One lysine stands out on this patch of target surface. It rises from a helix whose nearby residues are mostly leucines and alanines, so a binder that covers the greasy ground also has to deal with a long, positively charged side chain. The target is an antibiotic biosynthesis monooxygenase from Methanomicrobiales, and the sequence used here may be only one domain of it. The binder is a 90-residue minibinder.

Target sequence: MLLVDAACNILPERREDFLSETDKIIPVVRKEAGCTRYELLCDPANPGQCHFIEEWESRRHLDEHLARPHMKEYLAKTAAHHSAPTRLTVYEISGVQSAILGP

Starting binder sequence: GREEMARAIRRLLREILGLDDEESIEIIVEIIVESGESLELIERLARIVKRQFAGFSPAERNFIFFNGFLYMSAHMSDEEFEAALEEMER

Predicted starting complex, target first:
Amino acid sequence: MLLVDAACNILPERREDFLSETDKIIPVVRKEAGCTRYELLCDPANPGQCHFIEEWESRRHLDEHLARPHMKEYLAKTAAHHSAPTRLTVYEISGVQSAILGP
Amino acid sequence: GREEMARAIRRLLREILGLDDEESIEIIVEIIVESGESLELIERLARIVKRQFAGFSPAERNFIFFNGFLYMSAHMSDEEFEAALEEMER
């Protein structure tokens, strides 16, 4: 299992365009084989600082995702929206446990 | 020309970045050729990515290369692009 953090910085004047394209791609990626989490999270104190937080069942699934035509098209459409290059971090996770605290 | 540039970029993606997915190669080639960036700058970026991100998979390195190319092409003049590459090569 892999956890991926794609940290990006978005120009304030292009934020609406970036979010519009991102809203279109998220449901497409969530249907890809091996995708168990795919969401964009932004820092409320620094709204241009955003992170795609992703979970993939295997490195093979991540590699397939990175190769998909819709990902290349998305990157091309959104490149001008960024104020800095994206930082990609890939974590190999040996296990995941989660719980809900409450009723 | 256009076809000669495309052939050079395919070779670069296969030989420097190790990409073997034909569909991915053709999509990337089309986008890079349409950008109008010089082959020299593109090849230098690919070699930097191969060197600096050797711990990533070939698919991950190709994503890093393509994302980096798109960012630099969108925000930099040719002179700025070249200056950035020189700094990264040190």
């Amino acid at each position: 299992m892999l956890l991926v953090d794609a940290a990006c910085n978005i120009l304030p004047e292009r934020r609406e365009d970036f979010l519009s394209e991102t809203d279109k791609i998220i449901p497409v990626v969530r249907k890809e084989a091996g995708c168990t989490r795919y969401e964009l999270l932004c820092d409320p104190a620094n709204p241009g600082q955003c992170h795609f937080i992703e979970e993939w069942e295997s490195r093979r699934h991540l590699d397939e995702h990175l190769a998909r035509p819709h990902m290349k098209e998305y990157l091309a459409k959104t490149a001008a929206h960024h104020s800095a290059p994206t930082r990609l971090t890939v974590y190999e996770i040996s296990g995941v446990q989660s719980a809900i605290l409450g009723p | 020309g256009r076809e000669e540039m495309a052939r050079a970029i395919r070779r670069l993606l296969r030989e420097i970045l190790g990409l073997d997915d034909e569909e991915s190669i053709e999509i990337i080639v089309e986008i890079i050729v349409e950008s109008g960036e010089s082959l020299e700058l593109i090849e230098r970026l690919a070699r930097i990515v191969k060197r600096q991100f050797a711990g990533f998979s070939p698919a991950e390195r190709n994503f890093i290369f393509f994302n980096g190319f798109l960012y630099m092409s969108a925000h930099m003049s040719d002179e700025e692009f070249e200056a950035a590459l020189e700094e990264m090569e040190r």

That lysine is the target's Lys72. Leu75, Ala76, Ala79 and Ala80 follow it, and before it come Arg59, Asp63 and Leu66, which mix charge with grease. A loop from His82 to Thr86 and a strand carrying Leu88 complete the site.

The starting binder met this surface with two helices. On helix 2, Glu23, Ser24, Ile27 and Ile28 sat around the target's Pro69 and Lys72. On helix 4, Glu60 paired with Arg59, Phe63 covered Leu66, Leu75 and Leu88, Phe66 and Leu70 continued along the alanine-rich stretch, and Tyr71, Ala74 and His75 reached the far end. Ser57, in the loop before helix 4, hydrogen-bonded to Asp63.

Every structure and every verdict below was computed; nothing was measured in a lab. Each step edited the best design so far, the incumbent, and was compared with it.

The first step made two edits, Ile27→Ser on helix 2 and Glu60→Lys on helix 4. The double variant's predicted binding to the target fell far below the incumbent's, so the starting design stayed in place. Ile27 had rested on Pro69 and Lys72, while Ser27 kept only Pro69. Glu60 had formed a salt bridge with Arg59 despite sitting near the like-charged Asp63. Lys60 paired with Asp63 instead, and lost the Arg59 bridge. Swapping the charge may have cost more than it gained, but the two edits can't be separated here.

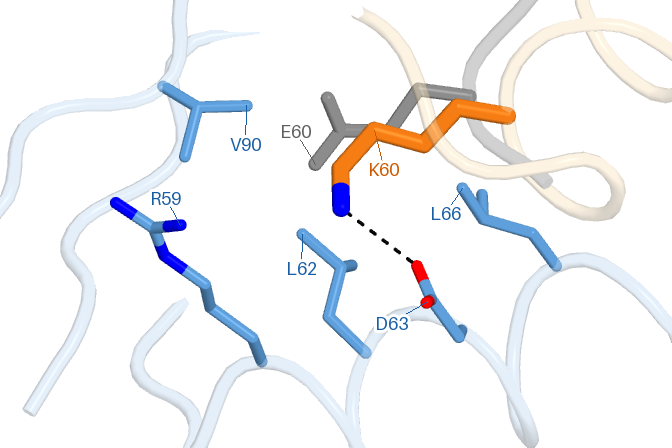
Close-up of the binder's Glu60→Lys edit, old side chain in gray and new one in orange, with target residues Arg59, Leu62, Asp63, Leu66 and Val90 in blue. Here and below, any dashes link polar atoms that lie close in one sampled model; the text goes by what most predictions agree on, which may be fewer bonds.

The next step paired Ile64→Arg with Leu70→Phe, both on helix 4. The change seemed to do nothing of note to predicted binding, and the incumbent was kept. Ile64 had made no lasting contact with the target; Arg64 lay against Leu88 and hydrogen-bonded to its backbone. Phe70 covered Leu75 and Ala76 just as Leu70 had. Elsewhere, Ser24 lost its hydrogen bond to the backbone of Ala67, while Asn67 gained one to the backbone of Thr86. The level result probably reflects one greasy side chain standing in for another at position 70, with the other shifts roughly cancelling.

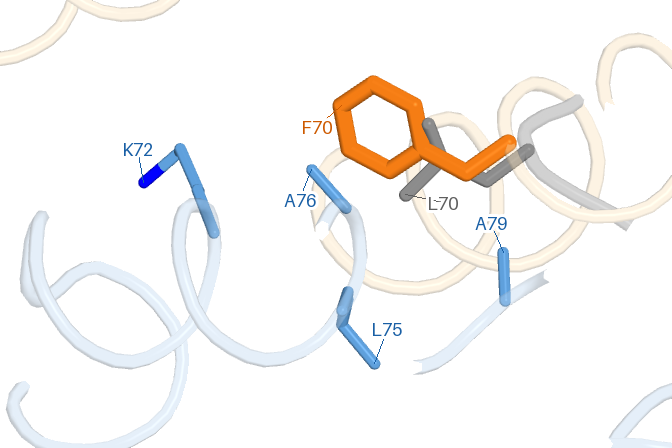
Close-up of the binder's Leu70→Phe edit beside target residues Lys72, Leu75, Ala76 and Ala79.

Ser24→Leu came next, on helix 2. Regarding the target, this variant was predicted to be a far worse binder than the incumbent, which remained the starting design. Ser24 had hydrogen-bonded to Lys72 and to the backbone of Ala67. Leu24 touched the same two residues through grease alone, and Glu23 lost its contact with Pro69. A likely reason is that a bulky, greasy side chain was a poor fit for this spot.

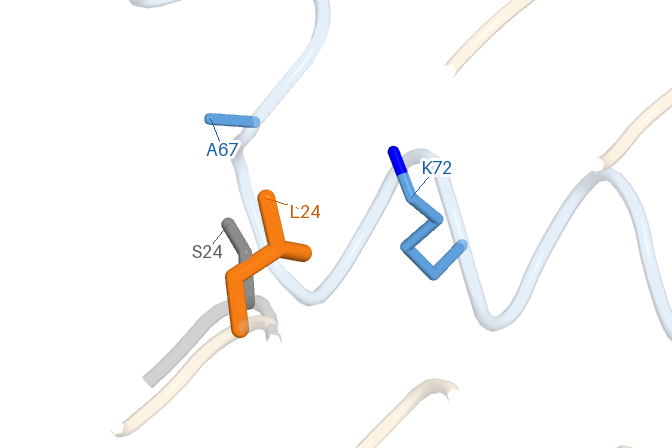
Close-up of the binder's Ser24→Leu edit beside target residues Ala67 and Lys72.

The same position was edited again, this time as Ser24→Ala, together with Ala54→Pro in the loop ahead of helix 4. The pair's predicted binding ran level with the incumbent's, and neither edit was carried forward. Ala24 gave up both of the serine's hydrogen bonds and kept only a light contact with Ala67. Residue 54 had no steady contact with the target before or after. This suggests that those hydrogen bonds weren't essential, although an effect of the proline could have masked a small loss.

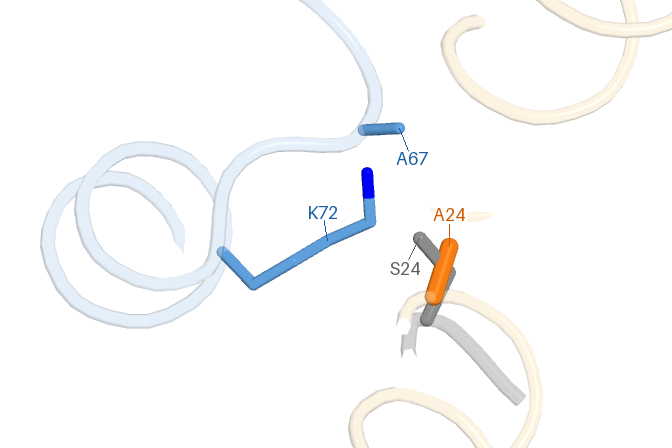
Close-up of the binder's Ser24→Ala edit beside target residues Ala67 and Lys72.

Tyr71→Met then tested the far end of helix 4. The change seemed to hurt, with predicted binding worse than the incumbent's, so Tyr71 stayed. The tyrosine had lain across His82, Ser83, Ala84 and Pro85 and hydrogen-bonded to the backbone of Ser83. Met71 touched only His82 and Ala84, and Phe63 lost its contact with Leu88. The likely reason is that a flexible methionine covered less of the loop than the broad aromatic ring.

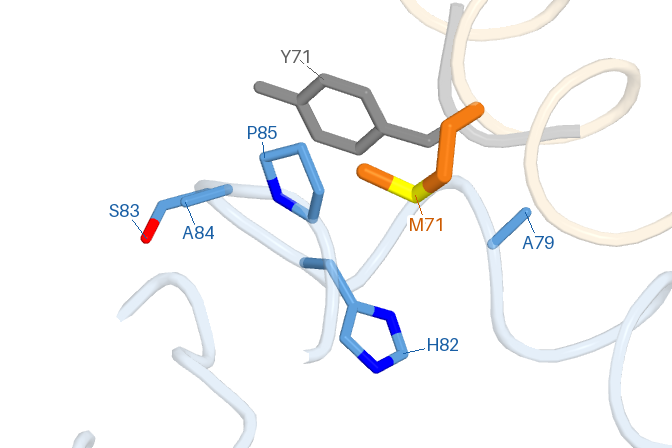
Close-up of the binder's Tyr71→Met edit beside target residues Ala79, His82, Ser83, Ala84 and Pro85.

Ile28→Leu was a small edit on helix 2, one greasy side chain for another of the same size. Regarding the target, the leucine variant was predicted to be a worse binder than the incumbent, and Ile28 was retained. Both side chains rested on Lys72 and on nothing else, so the contacts don't explain the drop.

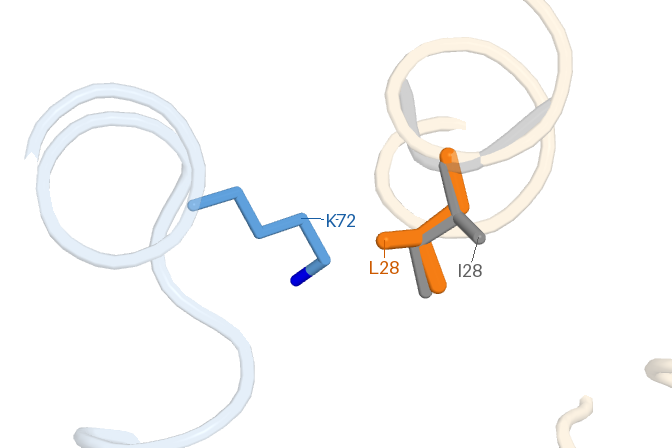
Close-up of the binder's Ile28→Leu edit beside target residue Lys72.

With Phe66→Tyr, the middle of helix 4 gained a hydroxyl group. The tyrosine variant's predicted binding was about equal to the incumbent's, and the phenylalanine stayed. Both rings sat against Lys72 and Leu75, and Tyr66 added a hydrogen bond to the backbone of Lys72. The shared aromatic contact probably did most of the work, with the extra bond adding little that the prediction could register.

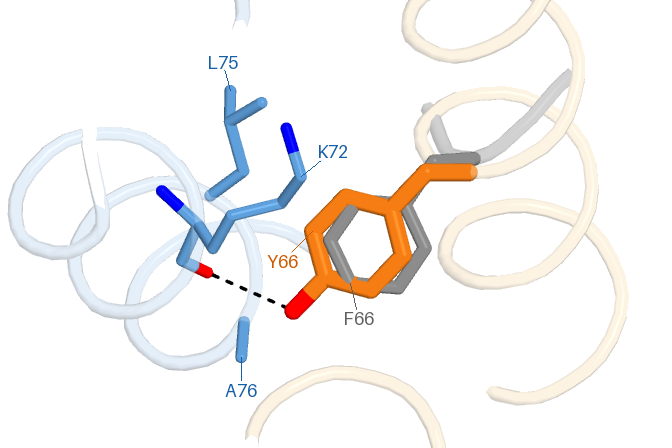
Close-up of the binder's Phe66→Tyr edit beside target residues Lys72, Leu75 and Ala76.

Ala59→Val and Phe63→Tyr were made together near the start of helix 4. The two edits seemed to do nothing much to predicted binding, and the incumbent was unchanged. Val59 touched Asp63 as Ala59 had, and Tyr63 still covered Leu66, Leu75 and Leu88. Keeping an aromatic ring over those leucines is the plain explanation for the tie.

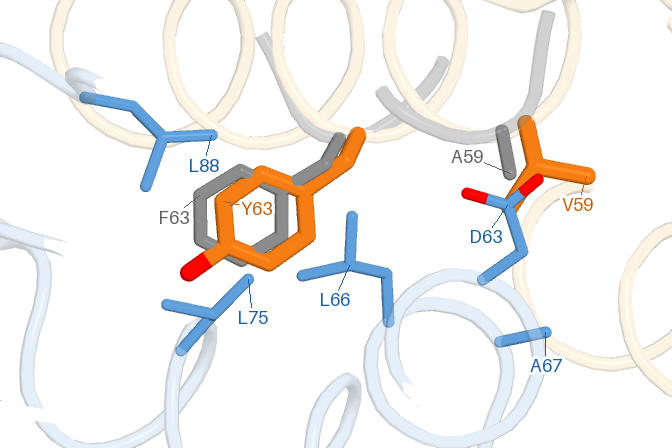
Close-up of the binder's Phe63→Tyr and Ala59→Val edits beside target residues Asp63, Leu66, Ala67, Leu75 and Leu88.

A further step joined Ser24→Thr on helix 2 with Phe56→Met in the loop. Regarding the target, the double variant was predicted to be a far worse binder than the incumbent, and both original residues were kept. Thr24 held on to the hydrogen bond to the backbone of Ala67 and the contact with Lys72, but lost the hydrogen bond to Lys72. Phe56 had only grazed Leu88, and Met56 had no steady contact at all. Tyr71 also let go of His82. The threonine's extra bulk may have been unwelcome, as the leucine's may have been, but the loop edit could equally be to blame.

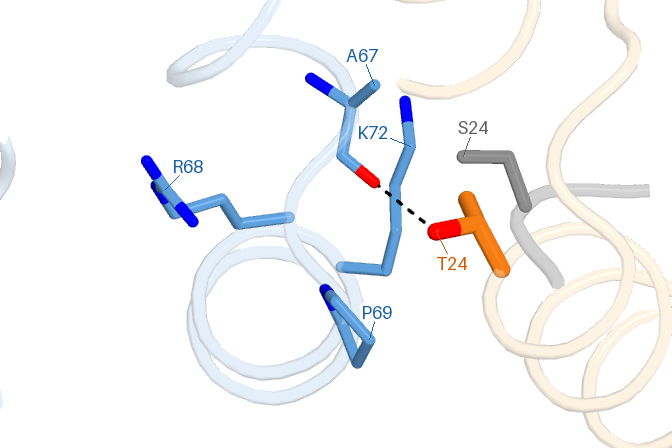
Close-up of the binder's Ser24→Thr edit beside target residues Ala67, Arg68, Pro69 and Lys72.

Ile27→Thr and Phe63→Gly touched both helices at once. The pair's predicted binding was far below the incumbent's, so neither was adopted. The model couldn't place either new residue dependably, which leaves no new contacts to compare. What was at stake is clearer: Ile27 had covered Pro69 and Lys72, and Phe63 had covered three leucines. Glycine has no side chain to cover anything, which probably contributed, though the threonine's share is unknown.

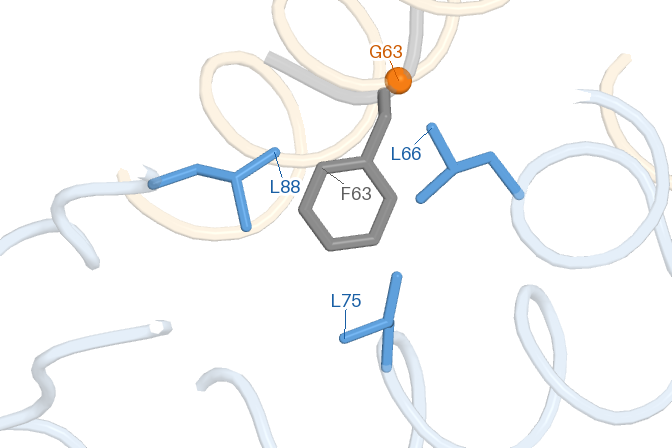
Close-up of the binder's Phe63→Gly edit beside target residues Leu66, Leu75 and Leu88.

Phe63→Arg and Leu70→Gln put polar side chains at two greasy positions of helix 4. The combination seemed to hurt badly, again by prediction, and the incumbent held. Neither new residue had a trustworthy placement. Phe63 had faced Leu66, Leu75 and Leu88, and Leu70 had faced Leu75 and Ala76. Charge and polarity were probably a poor match for such greasy neighbors, though the step can't say which edit mattered more.

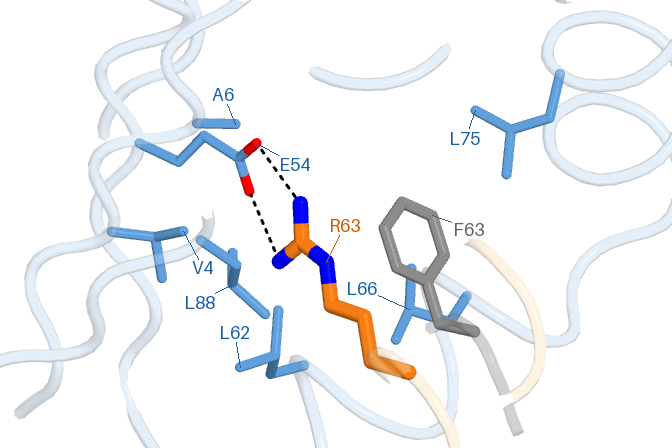
Close-up of the binder's Phe63→Arg edit beside target residues Val4, Ala6, Glu54, Leu62, Leu66, Leu75 and Leu88.

Ala74→Gly removed a single methyl group near the end of helix 4. Regarding the target, the glycine variant was predicted to be a far worse binder than the incumbent, and Ala74 stayed. The alanine had touched Ala80, while the glycine made no steady contact. Losing one small contact seems a thin explanation for so large a drop. Glycine also tends to loosen helices, which may have added to it.

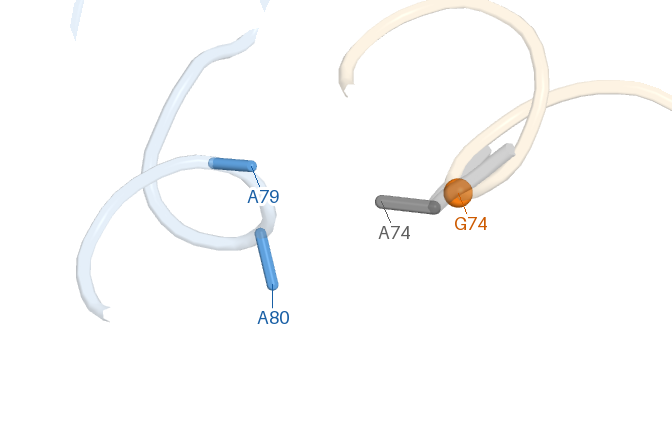
Close-up of the binder's Ala74→Gly edit beside target residues Ala79 and Ala80.

Glu60→Asp kept the negative charge at position 60 but shortened the side chain. The aspartate variant's predicted binding was far weaker than the incumbent's, and Glu60 was kept. It had bridged to Arg59 and rested on Leu66; Asp60 had no reliable placement, so its contacts can't be read. The shorter side chain may simply have been less able to serve both neighbors.

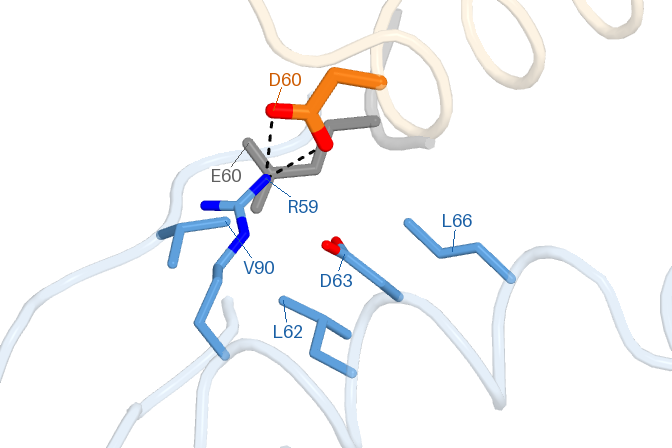
Close-up of the binder's Glu60→Asp edit beside target residues Arg59, Leu62, Asp63, Leu66 and Val90.

Ala59→Gly and Tyr71→Phe were made together at opposite ends of the helix 4 interface. The change seemed to make no real difference to predicted binding, and neither edit was carried forward. Gly59 only brushed Asp63 and Leu66. Phe71 still lay across His82, Ser83, Ala84 and Pro85, without the tyrosine's hydrogen bond to the backbone of Ser83. The ring's broad contact probably mattered more than that bond.

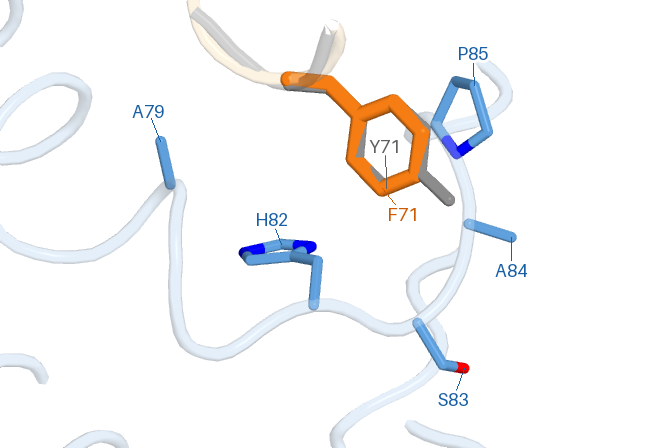
Close-up of the binder's Tyr71→Phe edit beside target residues Ala79, His82, Ser83, Ala84 and Pro85.

Ile28→Ser returned to the helix 2 residue that faced Lys72. Regarding the target, the serine variant was predicted to be a better binder than the incumbent, and it became the new one. Ile28 had only rested its greasy side chain on Lys72, whereas Ser28 hydrogen-bonded to it. Nearby, Ser24 touched Ala67, Ile27 reached Glu73 and Ile31 reached Lys72. A small polar side chain probably suited the charged lysine better than a greasy one.

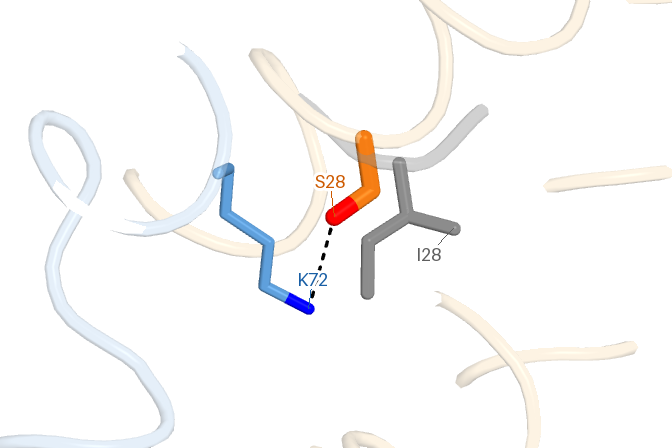
Close-up of the binder's Ile28→Ser edit beside target residue Lys72.

With Ser28 in place, Ile27→Ser was tried by itself. The variant's predicted binding was worse than the incumbent's, so Ile27 stayed beside the new Ser28. Ile27 had covered Pro69, Lys72 and Glu73, but Ser27 kept only Pro69. Ser24 gained a hydrogen bond to Lys72, which evidently didn't make up the difference. The loss of greasy coverage is the likely cause, and it may also have contributed to the drop in the first step.

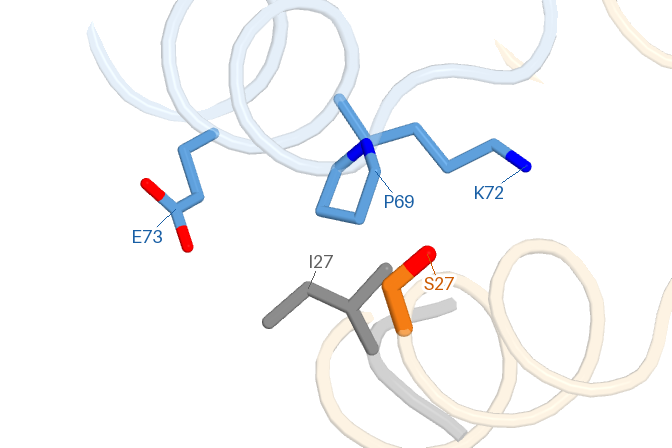
Close-up of the binder's Ile27→Ser edit beside target residues Pro69, Lys72 and Glu73.

Ser57→Thr in the loop and Asn67→Asp on helix 4 were made together on the Ser28 design. The pair seemed to help a great deal, with predicted binding far better than the incumbent's, and both edits were carried forward. Ser57 had only skimmed Asp63 in that design; Thr57 hydrogen-bonded to it and also lay against Arg59. Asn67 had rested on Leu75, while Asp67 turned to Thr86, with hydrogen bonds to both its side chain and its backbone. Around them, Ala59 reached Leu66, Glu60 reached Leu88 and Phe63 reached Thr86. The new polar contacts probably drove the gain, but nothing here divides the credit between the two edits.

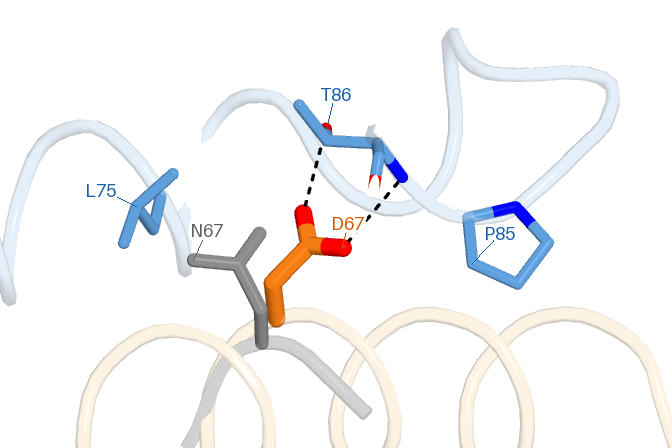
Close-up of the binder's Asn67→Asp edit beside target residues Leu75, Pro85 and Thr86.

Glu23→Asp and Glu60→Tyr were then tried on the design carrying Ser28, Thr57 and Asp67. Regarding the target, the double variant was predicted to be a far worse binder than the incumbent, and both glutamates stayed. Glu23 had touched Pro69. Glu60 had bridged to Arg59 and rested on Leu66 and Leu88. Neither replacement could be placed with confidence. Tyrosine has no negative charge to offer Arg59, which may be the main cost, though the Glu23 edit may have played a part.

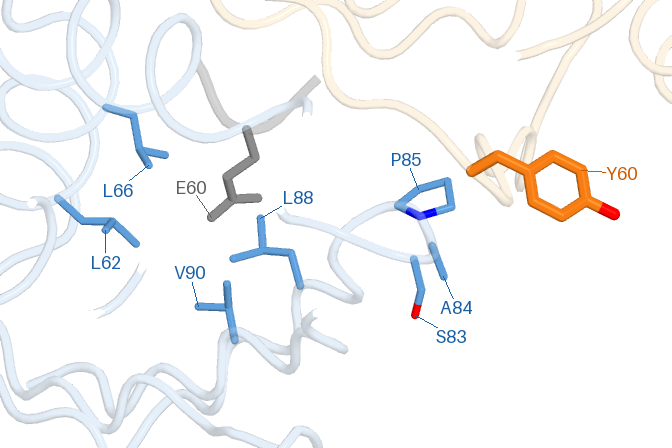
Close-up of the binder's Glu60→Tyr edit, with the variant laid onto the earlier design's pose, beside target residues Leu62, Leu66, Ser83, Ala84, Pro85, Leu88 and Val90.

Tyr71→Trp offered a larger ring at the far end of helix 4. The tryptophan variant's predicted binding matched the incumbent's, and Tyr71 remained. Trp71 covered the same four residues, His82, Ser83, Ala84 and Pro85, and hydrogen-bonded to the backbone of His82 rather than that of Ser83. Ala74 lost its touch on Ala79. One broad aromatic ring seems to have done the other's job.

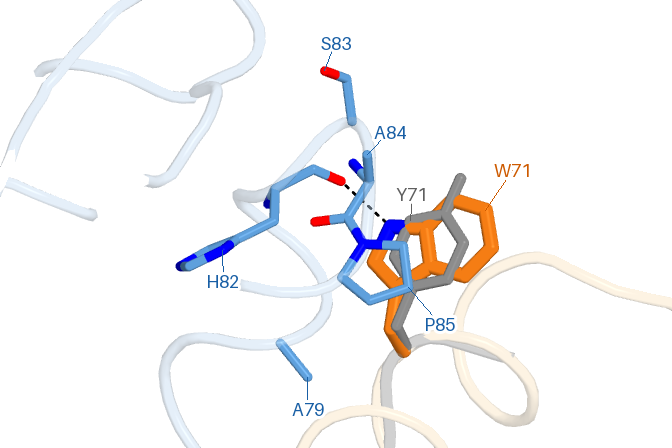
Close-up of the binder's Tyr71→Trp edit beside target residues Ala79, His82, Ser83, Ala84 and Pro85.

The best design overall was therefore the starting binder with Ile28→Ser, Ser57→Thr and Asn67→Asp, predicted to bind far better than the start.

Final binder sequence: GREEMARAIRRLLREILGLDDEESIEISVEIIVESGESLELIERLARIVKRQFAGFTPAERNFIFFDGFLYMSAHMSDEEFEAALEEMER

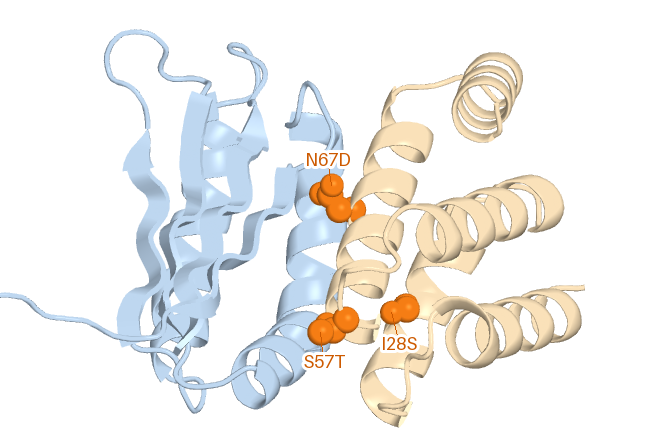
The whole final complex, target in pale blue and binder in pale orange, with the side chains that differ from the start shown as orange spheres.

Taken together, the predictions favor a binder that matches this target's mix of grease and charge position by position. Over Leu66, Leu75 and Leu88, they favor an aromatic ring at binder position 63. Phenylalanine and tyrosine both served there, while glycine and arginine appeared only in pairs that fell far behind. Position 66 also accepted either ring. Position 70 seems to want a greasy side chain against Leu75 and Ala76, though it was only ever edited alongside another residue.

Against the loop from His82 to Pro85, position 71 calls for a broad aromatic ring. Tyrosine and tryptophan were equivalent, phenylalanine held level in a pair, and methionine lost ground. At position 74, alanine was strongly preferred to glycine.

Around Arg59 and Asp63, glutamate at position 60 looks hardest to replace: the shorter aspartate failed badly alone, and lysine and tyrosine did so in pairs. Threonine at 57 and aspartate at 67, facing Asp63 and Thr86, are favored as a pair, with their separate worth unknown.

Near Lys72, the helix 2 positions want different things. Position 28 favors a small polar serine over isoleucine or leucine, while position 27 favors isoleucine's greasy cover over serine. Position 24 seems to want something small, since serine and alanine held up, leucine did badly, and threonine did badly in a pair. What to avoid, on these predictions, is bulk at 24, polar or missing side chains over the leucines, and any change to the charge or length of Glu60.